A tyrosine flanked by two arginines sits on a strand of the target, an acyl dehydratase from Pseudonocardia, where the starting nanobody lays its CDR3. Every statement about binding here rests on a predicted score for the interface, and the structures too are computed, not measured.

Target sequence: MSDHPLVGDPLGPVGHRPDAVELFQYSAVLWNSHRIHYDADYTRDVAGHPAVVVPGPLQGTYLEQLLTGWARPGRLVELRYRNRASAYVDEELLAHGRVLEVGTDGRTVRCEVWLATADGRTTTTGEGTVELGWT

Starting nanobody: QVQLQESGGGLVQAGGSLRLSCAASAATFSIAIMGWYRQAPGKERAAAAAADSDGNTGAADSVKGRFTISRDNAKNTVYLQMNSLKPEDTAVYYCAAFVAGDTYTLYWGQGTQVTVSS

Predicted complex (target, then binder):
């Protein structure tokens, strides 16, 4: 619980282990078709490897959960992120963050966030802005 | 600062209908996957429905057949038509916009309350 966040305060880690059912439900209609449409190399990587790749937007969802959980009862305003490396089904992924900036109102907080495997390989990096529930 | 503006929430009797609206900037709307999420008291936020810029749509199993998402490109607005409402649908409903590219960007609205009375 973060009543008075300070620059440098950590968020997480929060663990996730995507399985084949979760990837199927997530990618069935919306997210996977958009990735294929915008990233032909993603399609080749999935087809050319025996391991199932975790979609980038699903990895982003784990960063969302980190920020919304940390800001509770506040809200997530904006999240930007970029995939850095592949993540695979049944790998444990840890969501981490750090407070970068606290607005003068003490409510608006900008955080860096990242997703990494248990052995330290960073798969996704980003930045989120939350509004805390304080007045 | 605000990228998304929700409206249309309120109090409704079980079995009734509501239509939620979410207006976005033209730049965001034209390329985004637009979605509706809900958070009931004491629950985590969950996806309800989404529509991409090509017209493909999806809905969570819990609302499938009752909620329909649609887009009006002329107004840069996405709608959630909610029919056959149940007390379990009581939640704050959030609009979200997701933009894919080299960087993925997610924007959230401030939410609109829907209350379904028995």
């Amino acid at each position: 619980m973060s009543d008075h966040p300070l620059v440098g305060d950590p968020l997480g880690p929060v663990g996730h282990r995507p399985d084949a059912v979760e990837l199927f439900q997530y990618s069935a209609v919306l997210w996977n078709s958009h990735r294929i449409h915008y990233d032909a190399d993603y399609t080749r990587d999935v087809a050319g490897h025996p391991a199932v790749v975790v979609p980038g937007p699903l990895q982003g969802t784990y960063l969302e959960q980190l920020l919304t959980g940390w800001a509770r009862p506040g809200r997530l305003v904006e999240l930007r992120y970029r995939n850095r490396a592949s993540a695979y089904v049944d790998e444990e992924l840890l969501a981490h963050g750090r407070v970068l900036e606290v607005g003068t109102d003490g409510r608006t907080v900008r955080c860096e966030v990242w997703l990494a495997t248990a052995d330290g390989r960073t798969t996704t990096t980003g930045e989120g802005t939350v509004e805390l529930g304080w007045t | 600062q605000v990228q998304l503006q929700e409206s249309g929430g309120g109090l409704v009797q079980a079995g009734g209908s509501l239509r939620l609206s979410c207006a976005a900037s033209a730049a965001t709307f034209s390329i985004a996957i637009m979605g509706w999420y809900r958070q009931a008291p004491g629950k985590e936020r969950a996806a309800a429905a989404a529509a991409d810029s090509d017209g493909n749509t999806g809905a969570a199993d819990s609302v499938k057949g009752r909620f329909t998402i649609s887009r009006d490109n002329a107004k840069n607005t996405v709608y959630l038509q909610m029919n056959s409402l149940k007390p379990e649908d009581t939640a704050v409903y959030y609009c979200a916009a997701f933009v894919a590219g080299d960087t993925y960007t997610l924007y959230w609205g401030q939410g609109t309350q829907v209350t379904v009375s028995s």

Numbering runs sequentially along each chain, not by an antibody scheme. Binder Y104, L106 and W108 pair backbone to backbone with target Y81, L79 and V77, respectively. In CDR1, binder I33 rests against target L30 and H34.

## Candidate 1: T105N

Binder T105, in CDR3, lies against target R80. With asparagine there, the design scores below the start. No reliable pose emerges, but a plausible inference is that the branched threonine suits strand pairing better than asparagine does.

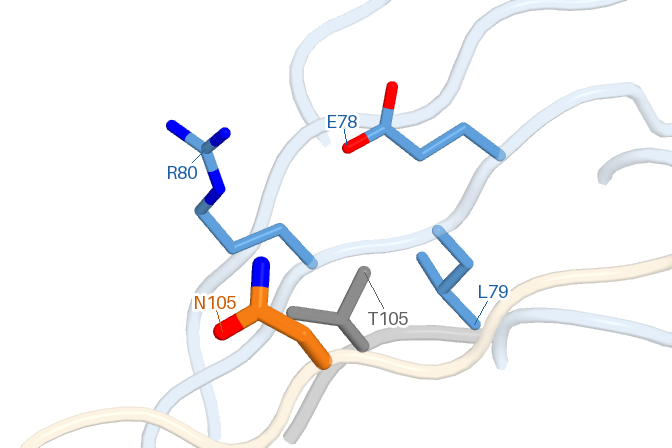
T105N beside target E78, L79 and R80, with the old side chain gray, the new one orange and target residues blue. Throughout, dashed lines are the polar contacts of just the one model drawn; some don't hold up in repeat predictions, and the text doesn't count them.

## Candidate 2: T103V

In CDR3, binder T103 hydrogen-bonds to target R82. Valine is predicted to be beneficial, and this becomes the running best. It only grazes target R80, Y81 and R82, so the hydrogen bond appears dispensable. The gain may come from valine's preference for an extended backbone.

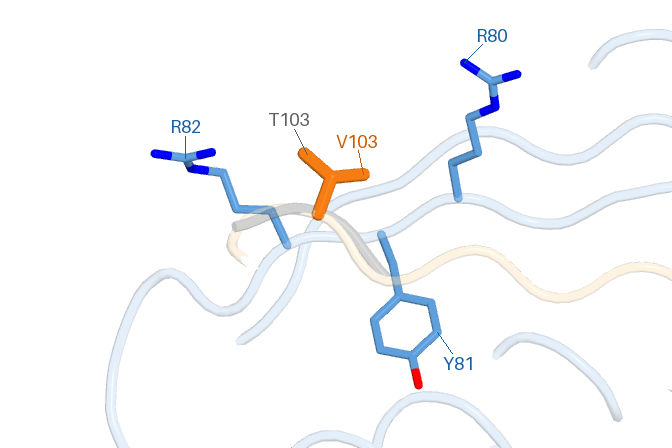
T103V with target R80, Y81 and R82.

## Candidate 3: S53D

This mutation puts an acid in CDR2, where binder S53 has no steady target contact. The result is inferior to the running best by the score. D53 forms a salt bridge with target R35, but the pose shifts, and the new pair evidently brings no net benefit.

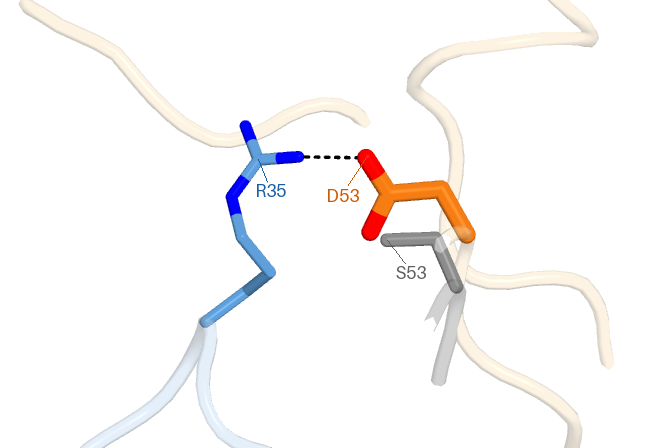
S53D with target R35.

## Candidate 4: Y104R

Binder Y104 packs against target Y81 and pairs with its backbone. Arginine scores far below the running best, and the complex cannot be placed with confidence. A positive charge may be unwelcome at a site that already carries target R35, R80 and R82.

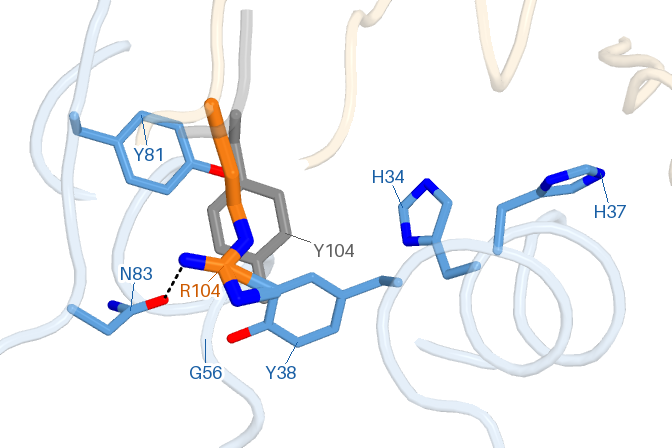
Y104R among target H34, H37, Y38, G56, Y81 and N83.

## Candidate 5: V103A

Binder V103, lightly touching target R80, Y81 and R82, is trimmed to alanine. The mutation is predicted to be deleterious. A103 nevertheless packs against R80 and R82, while binder T105 trades packing on R80 for a hydrogen bond. The contacts do not explain the drop; losing a branched, strand-favoring side chain might.

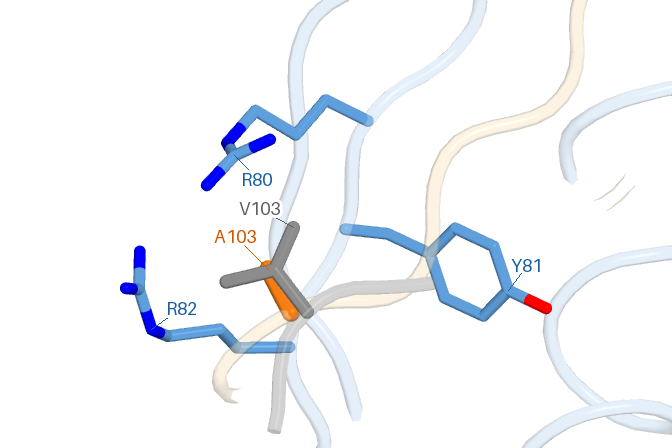
V103A with target R80, Y81 and R82.

## Candidate 6: D52L

Leucine replaces binder D52, a CDR2 residue with no consistent target partner. By the score, this candidate is far inferior. Its pose is uncertain, so the cause is too, though a hydrophobic side chain may fit poorly near the polar target N32 and S33.

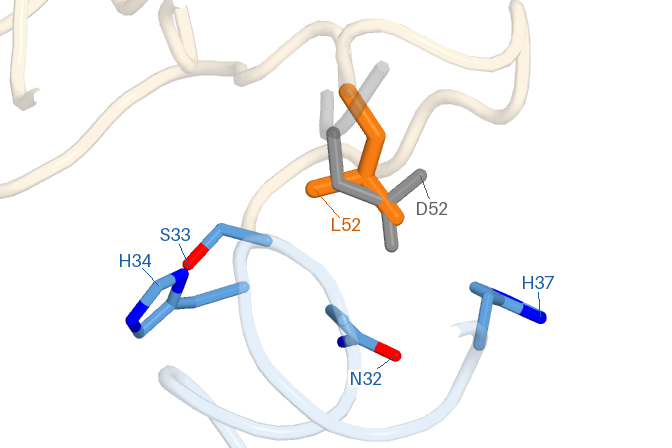
D52L near target N32, S33, H34 and H37.

## Candidate 7: L106N

Binder L106, in CDR3, leans on target E64 and pairs with the backbone of target L79. Asparagine scores far above the running best and is carried forward.

N106 keeps the backbone pairing and hydrogen-bonds to E64. Binder V103 now packs on target R80 and binder T105 on target E78, while binder F98 leaves target P57. The likely reason for the gain is that the glutamate now faces a hydrogen-bond donor instead of a hydrocarbon.

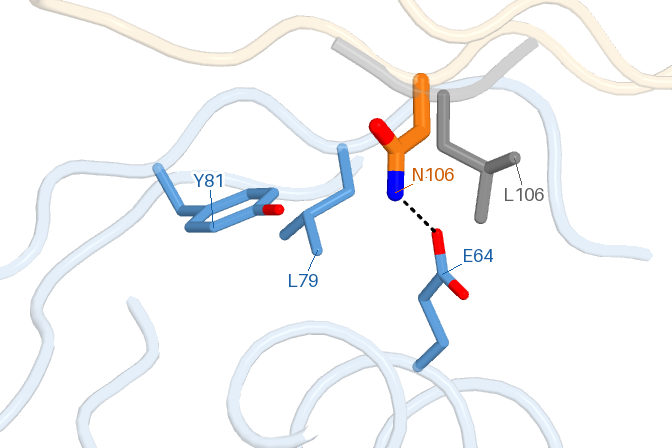
L106N with target E64, L79 and Y81.

## Candidate 8: A32N

In CDR1, binder A32 makes no lasting contact with the target. Changing it to asparagine is predicted to be deleterious. N32 brushes target H37, and binder W108 gains a backbone hydrogen bond to target R75, neither of which accounts for the loss.

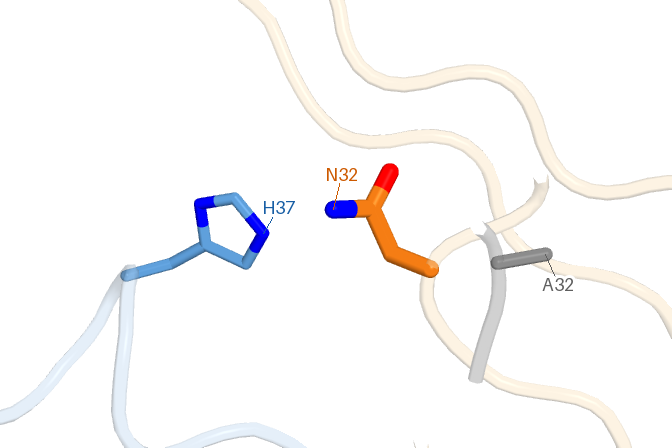
A32N with target H37.

## Candidate 9: S53D

Binder S53, still without a steady partner, again becomes aspartate, now in the design carrying N106. The candidate scores below the running best. D53 finds no stable contact this time, though binder W108 gains a backbone hydrogen bond to target R75. One possibility is that an acid between binder D52 and D54 crowds CDR2 with negative charge.

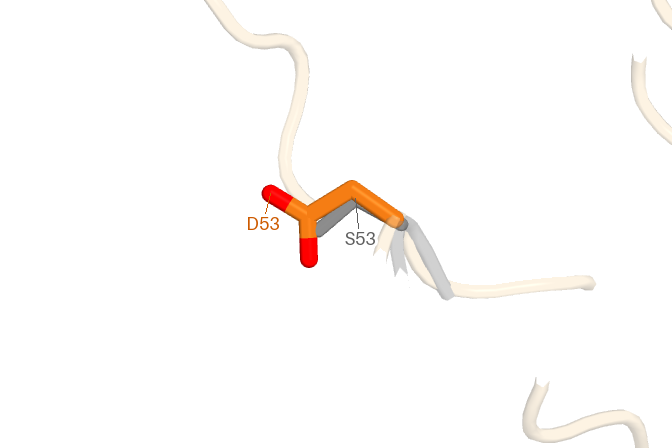
S53D, with no target residue near enough to draw.

## Candidate 10: Y104K and N106D

Binder Y104 packs on target Y81 and pairs with its backbone, while binder N106 hydrogen-bonds to target E64 and pairs with target L79. Together, the two mutations are predicted to be strongly deleterious. No dependable pose results. Lysine brings positive charge toward the target's arginines and aspartate sets an acid against E64, but this pair cannot separate the effects.

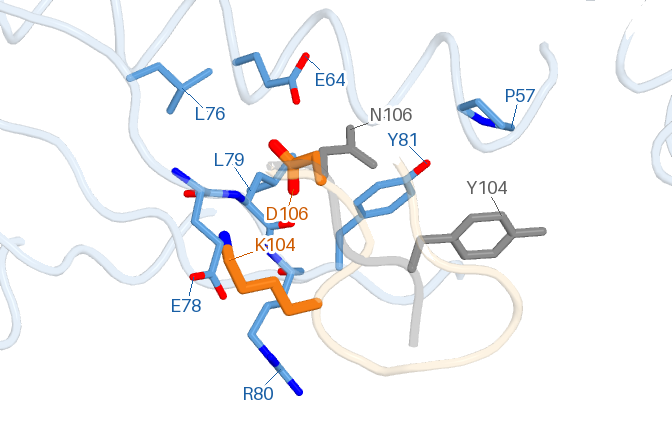
Y104K and N106D laid onto the earlier design's pose, with target P57, E64, L76 and E78 through Y81.

## Candidate 11: A100I and T105I

Two CDR3 residues become isoleucine: binder A100, which has no steady contact, and binder T105, which lies against target E78 and R80. The pair is superior by the score, and both mutations enter the running best.

I100 just reaches target H34. I105 packs on R80 but not E78, and binder V103 stops packing on R80. Isoleucine keeps threonine's branching and may suit the arginine's hydrocarbon stem, although neither mutation can be credited alone.

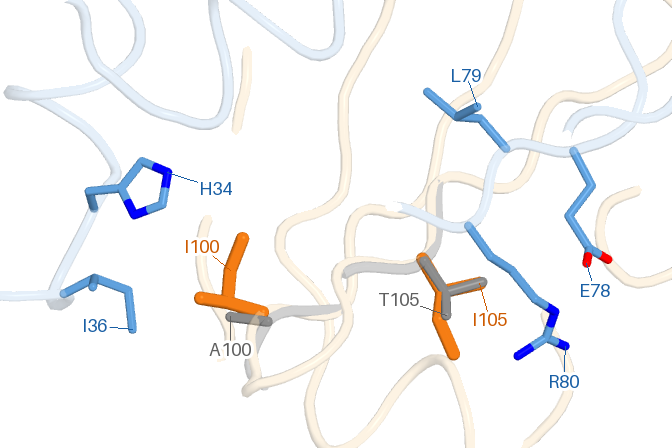
A100I and T105I with target H34, I36, E78, L79 and R80.

## Candidate 12: A50P

Binder A50, in CDR2, skims target V29 and S33. The proline variant scores below the running best. P50 grazes target N32, binder Y107 gains a hydrogen bond to target R80, and binder W108 loses its packing on target V77. Proline lacks a backbone NH and may distort the nanobody's own strand.

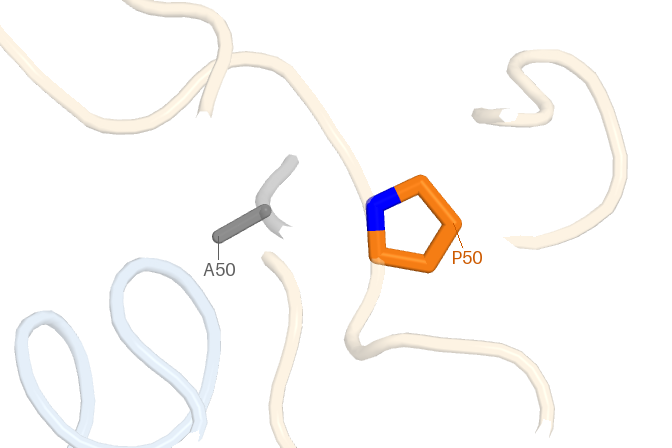
A50P, with the old binder laid onto the new pose and no target residue near enough to draw.

## Candidate 13: N56S

Serine shortens binder N56, a CDR2 residue in slight contact with target R35. The mutation is predicted to be neutral and is not kept. S56 brushes target S33. New hydrogen bonds link binder I31, D52 and T57 to target R35, S33 and N32, respectively, while binder I33 stops packing on target H34. These changes may offset one another.

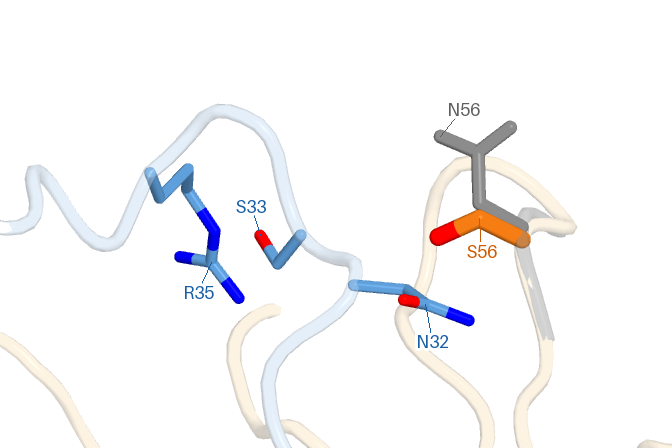
N56S with target N32, S33 and R35.

## Candidate 14: D52E

Binder D52, which now packs against target S33, is lengthened to glutamate. It scores about level with the running best, which stands. E52 only skims target N32 and S33; binder E44 gains packing on target Q65, and binder I33 loses it on target H34. Set beside the leucine result, this suggests that polarity or charge matters more here than exact length.

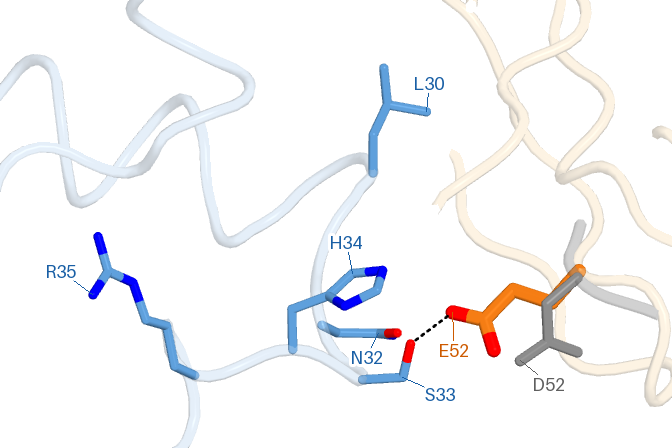
D52E with target L30, N32, S33, H34 and R35.

## Candidate 15: D102E

In CDR3, binder D102 makes glancing contact with target Y81 and R82. Glutamate is neither superior nor inferior by the score and is not adopted. It keeps the same faint contacts, though binder I33 loses its packing on target H34. Either acid seems acceptable at this peripheral position.

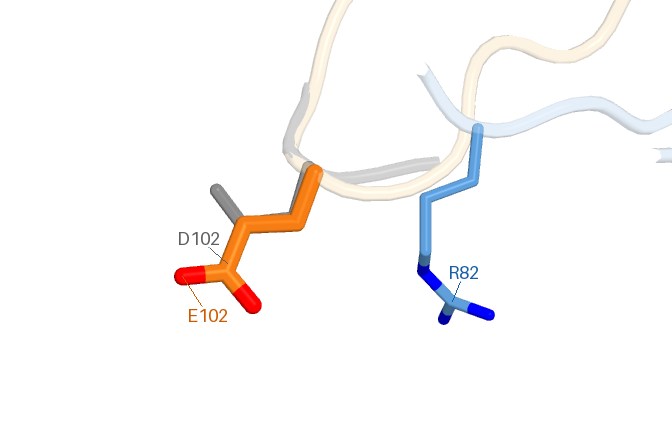
D102E with target R82.

## Candidate 16: Y104K

Lysine alone now replaces binder Y104, which packs on target P57 and Y81 and pairs with the Y81 backbone. The candidate scores far below the running best and has no trustworthy pose. This echoes the arginine result and suggests that lysine could explain candidate 10 by itself, leaving N106D unresolved.

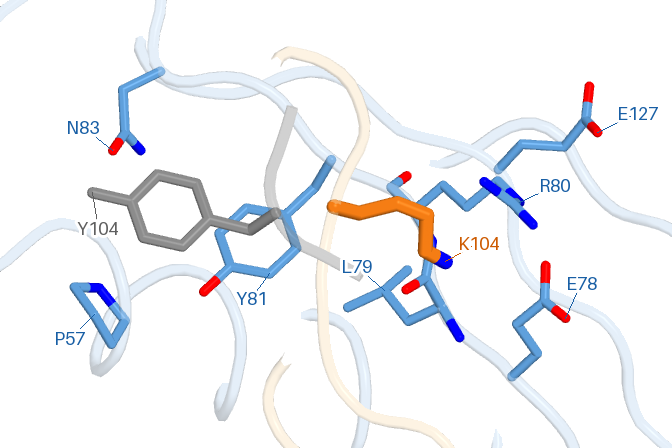
Y104K laid onto the earlier design's pose, with target P57, E78 through Y81, N83 and E127.

## Candidate 17: Y104Q

The same binder tyrosine, seated against target P57 and Y81, becomes glutamine. This is predicted to be neutral, so the running best keeps Y104. Q104 retains both packing and backbone pairing with Y81 but loses P57. Binder E44 gains packing on target Q65, and binder V103 on target R80. The ring thus appears optional, pointing to positive charge as the likely problem with lysine and arginine.

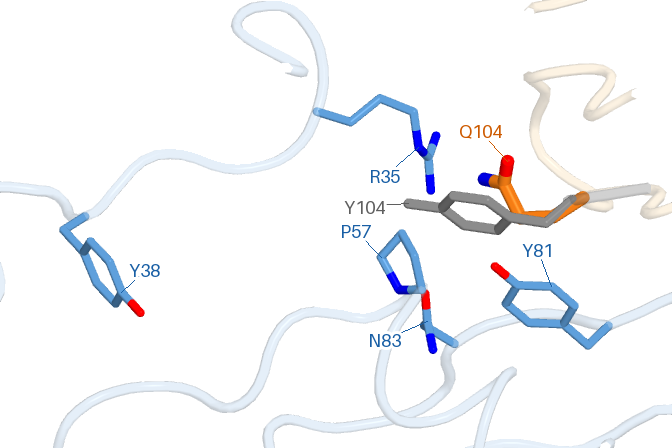
Y104Q with target R35, Y38, P57, Y81 and N83.

## The final design and its site

The best design overall is candidate 11, carrying A100I, T103V, T105I and L106N. It scores far above the start, and its interface is predicted with confidence.

Final sequence: QVQLQESGGGLVQAGGSLRLSCAASAATFSIAIMGWYRQAPGKERAAAAAADSDGNTGAADSVKGRFTISRDNAKNTVYLQMNSLKPEDTAVYYCAAFVIGDVYINYWGQGTQVTVSS

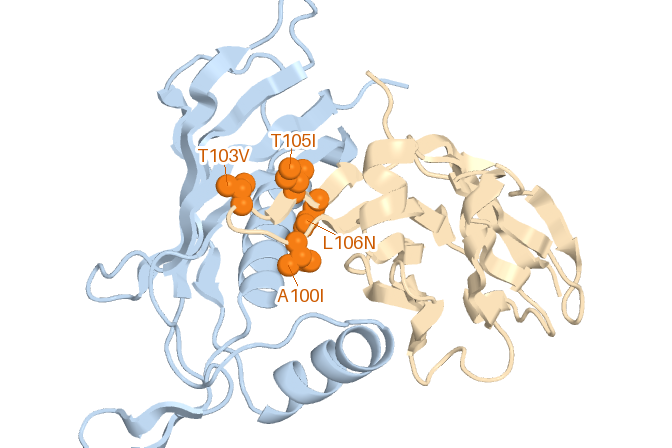
The final complex, with the target pale blue, the binder pale orange and side chains that differ from the start as orange spheres.

The predictions favor a binder that pairs its backbone with target V77, L79 and Y81, through binder positions 108, 106 and 104. Target E64 is best met by a neutral hydrogen-bond donor: binder N106 gives the largest predicted gain, and binder W108 also bonds to it. Position 104 favors an uncharged side chain that packs on Y81, either tyrosine or glutamine. Branched hydrophobic residues suit 103 and probably 105, though I105 is tested only alongside I100. Binder Y107 covers target E78, and binder G109 and Q110 meet target R75.

In the second modelled patch, binder I33, A47 and D52 pack on target H34, V29 and S33, and binder D54 forms a salt bridge with target R35. Either acid serves at 52.

The predictions most strongly disfavor positive charge at binder 104 and leucine at 52. They also argue against aspartate at 53, proline at 50, alanine at 103, and asparagine at 32 or 105.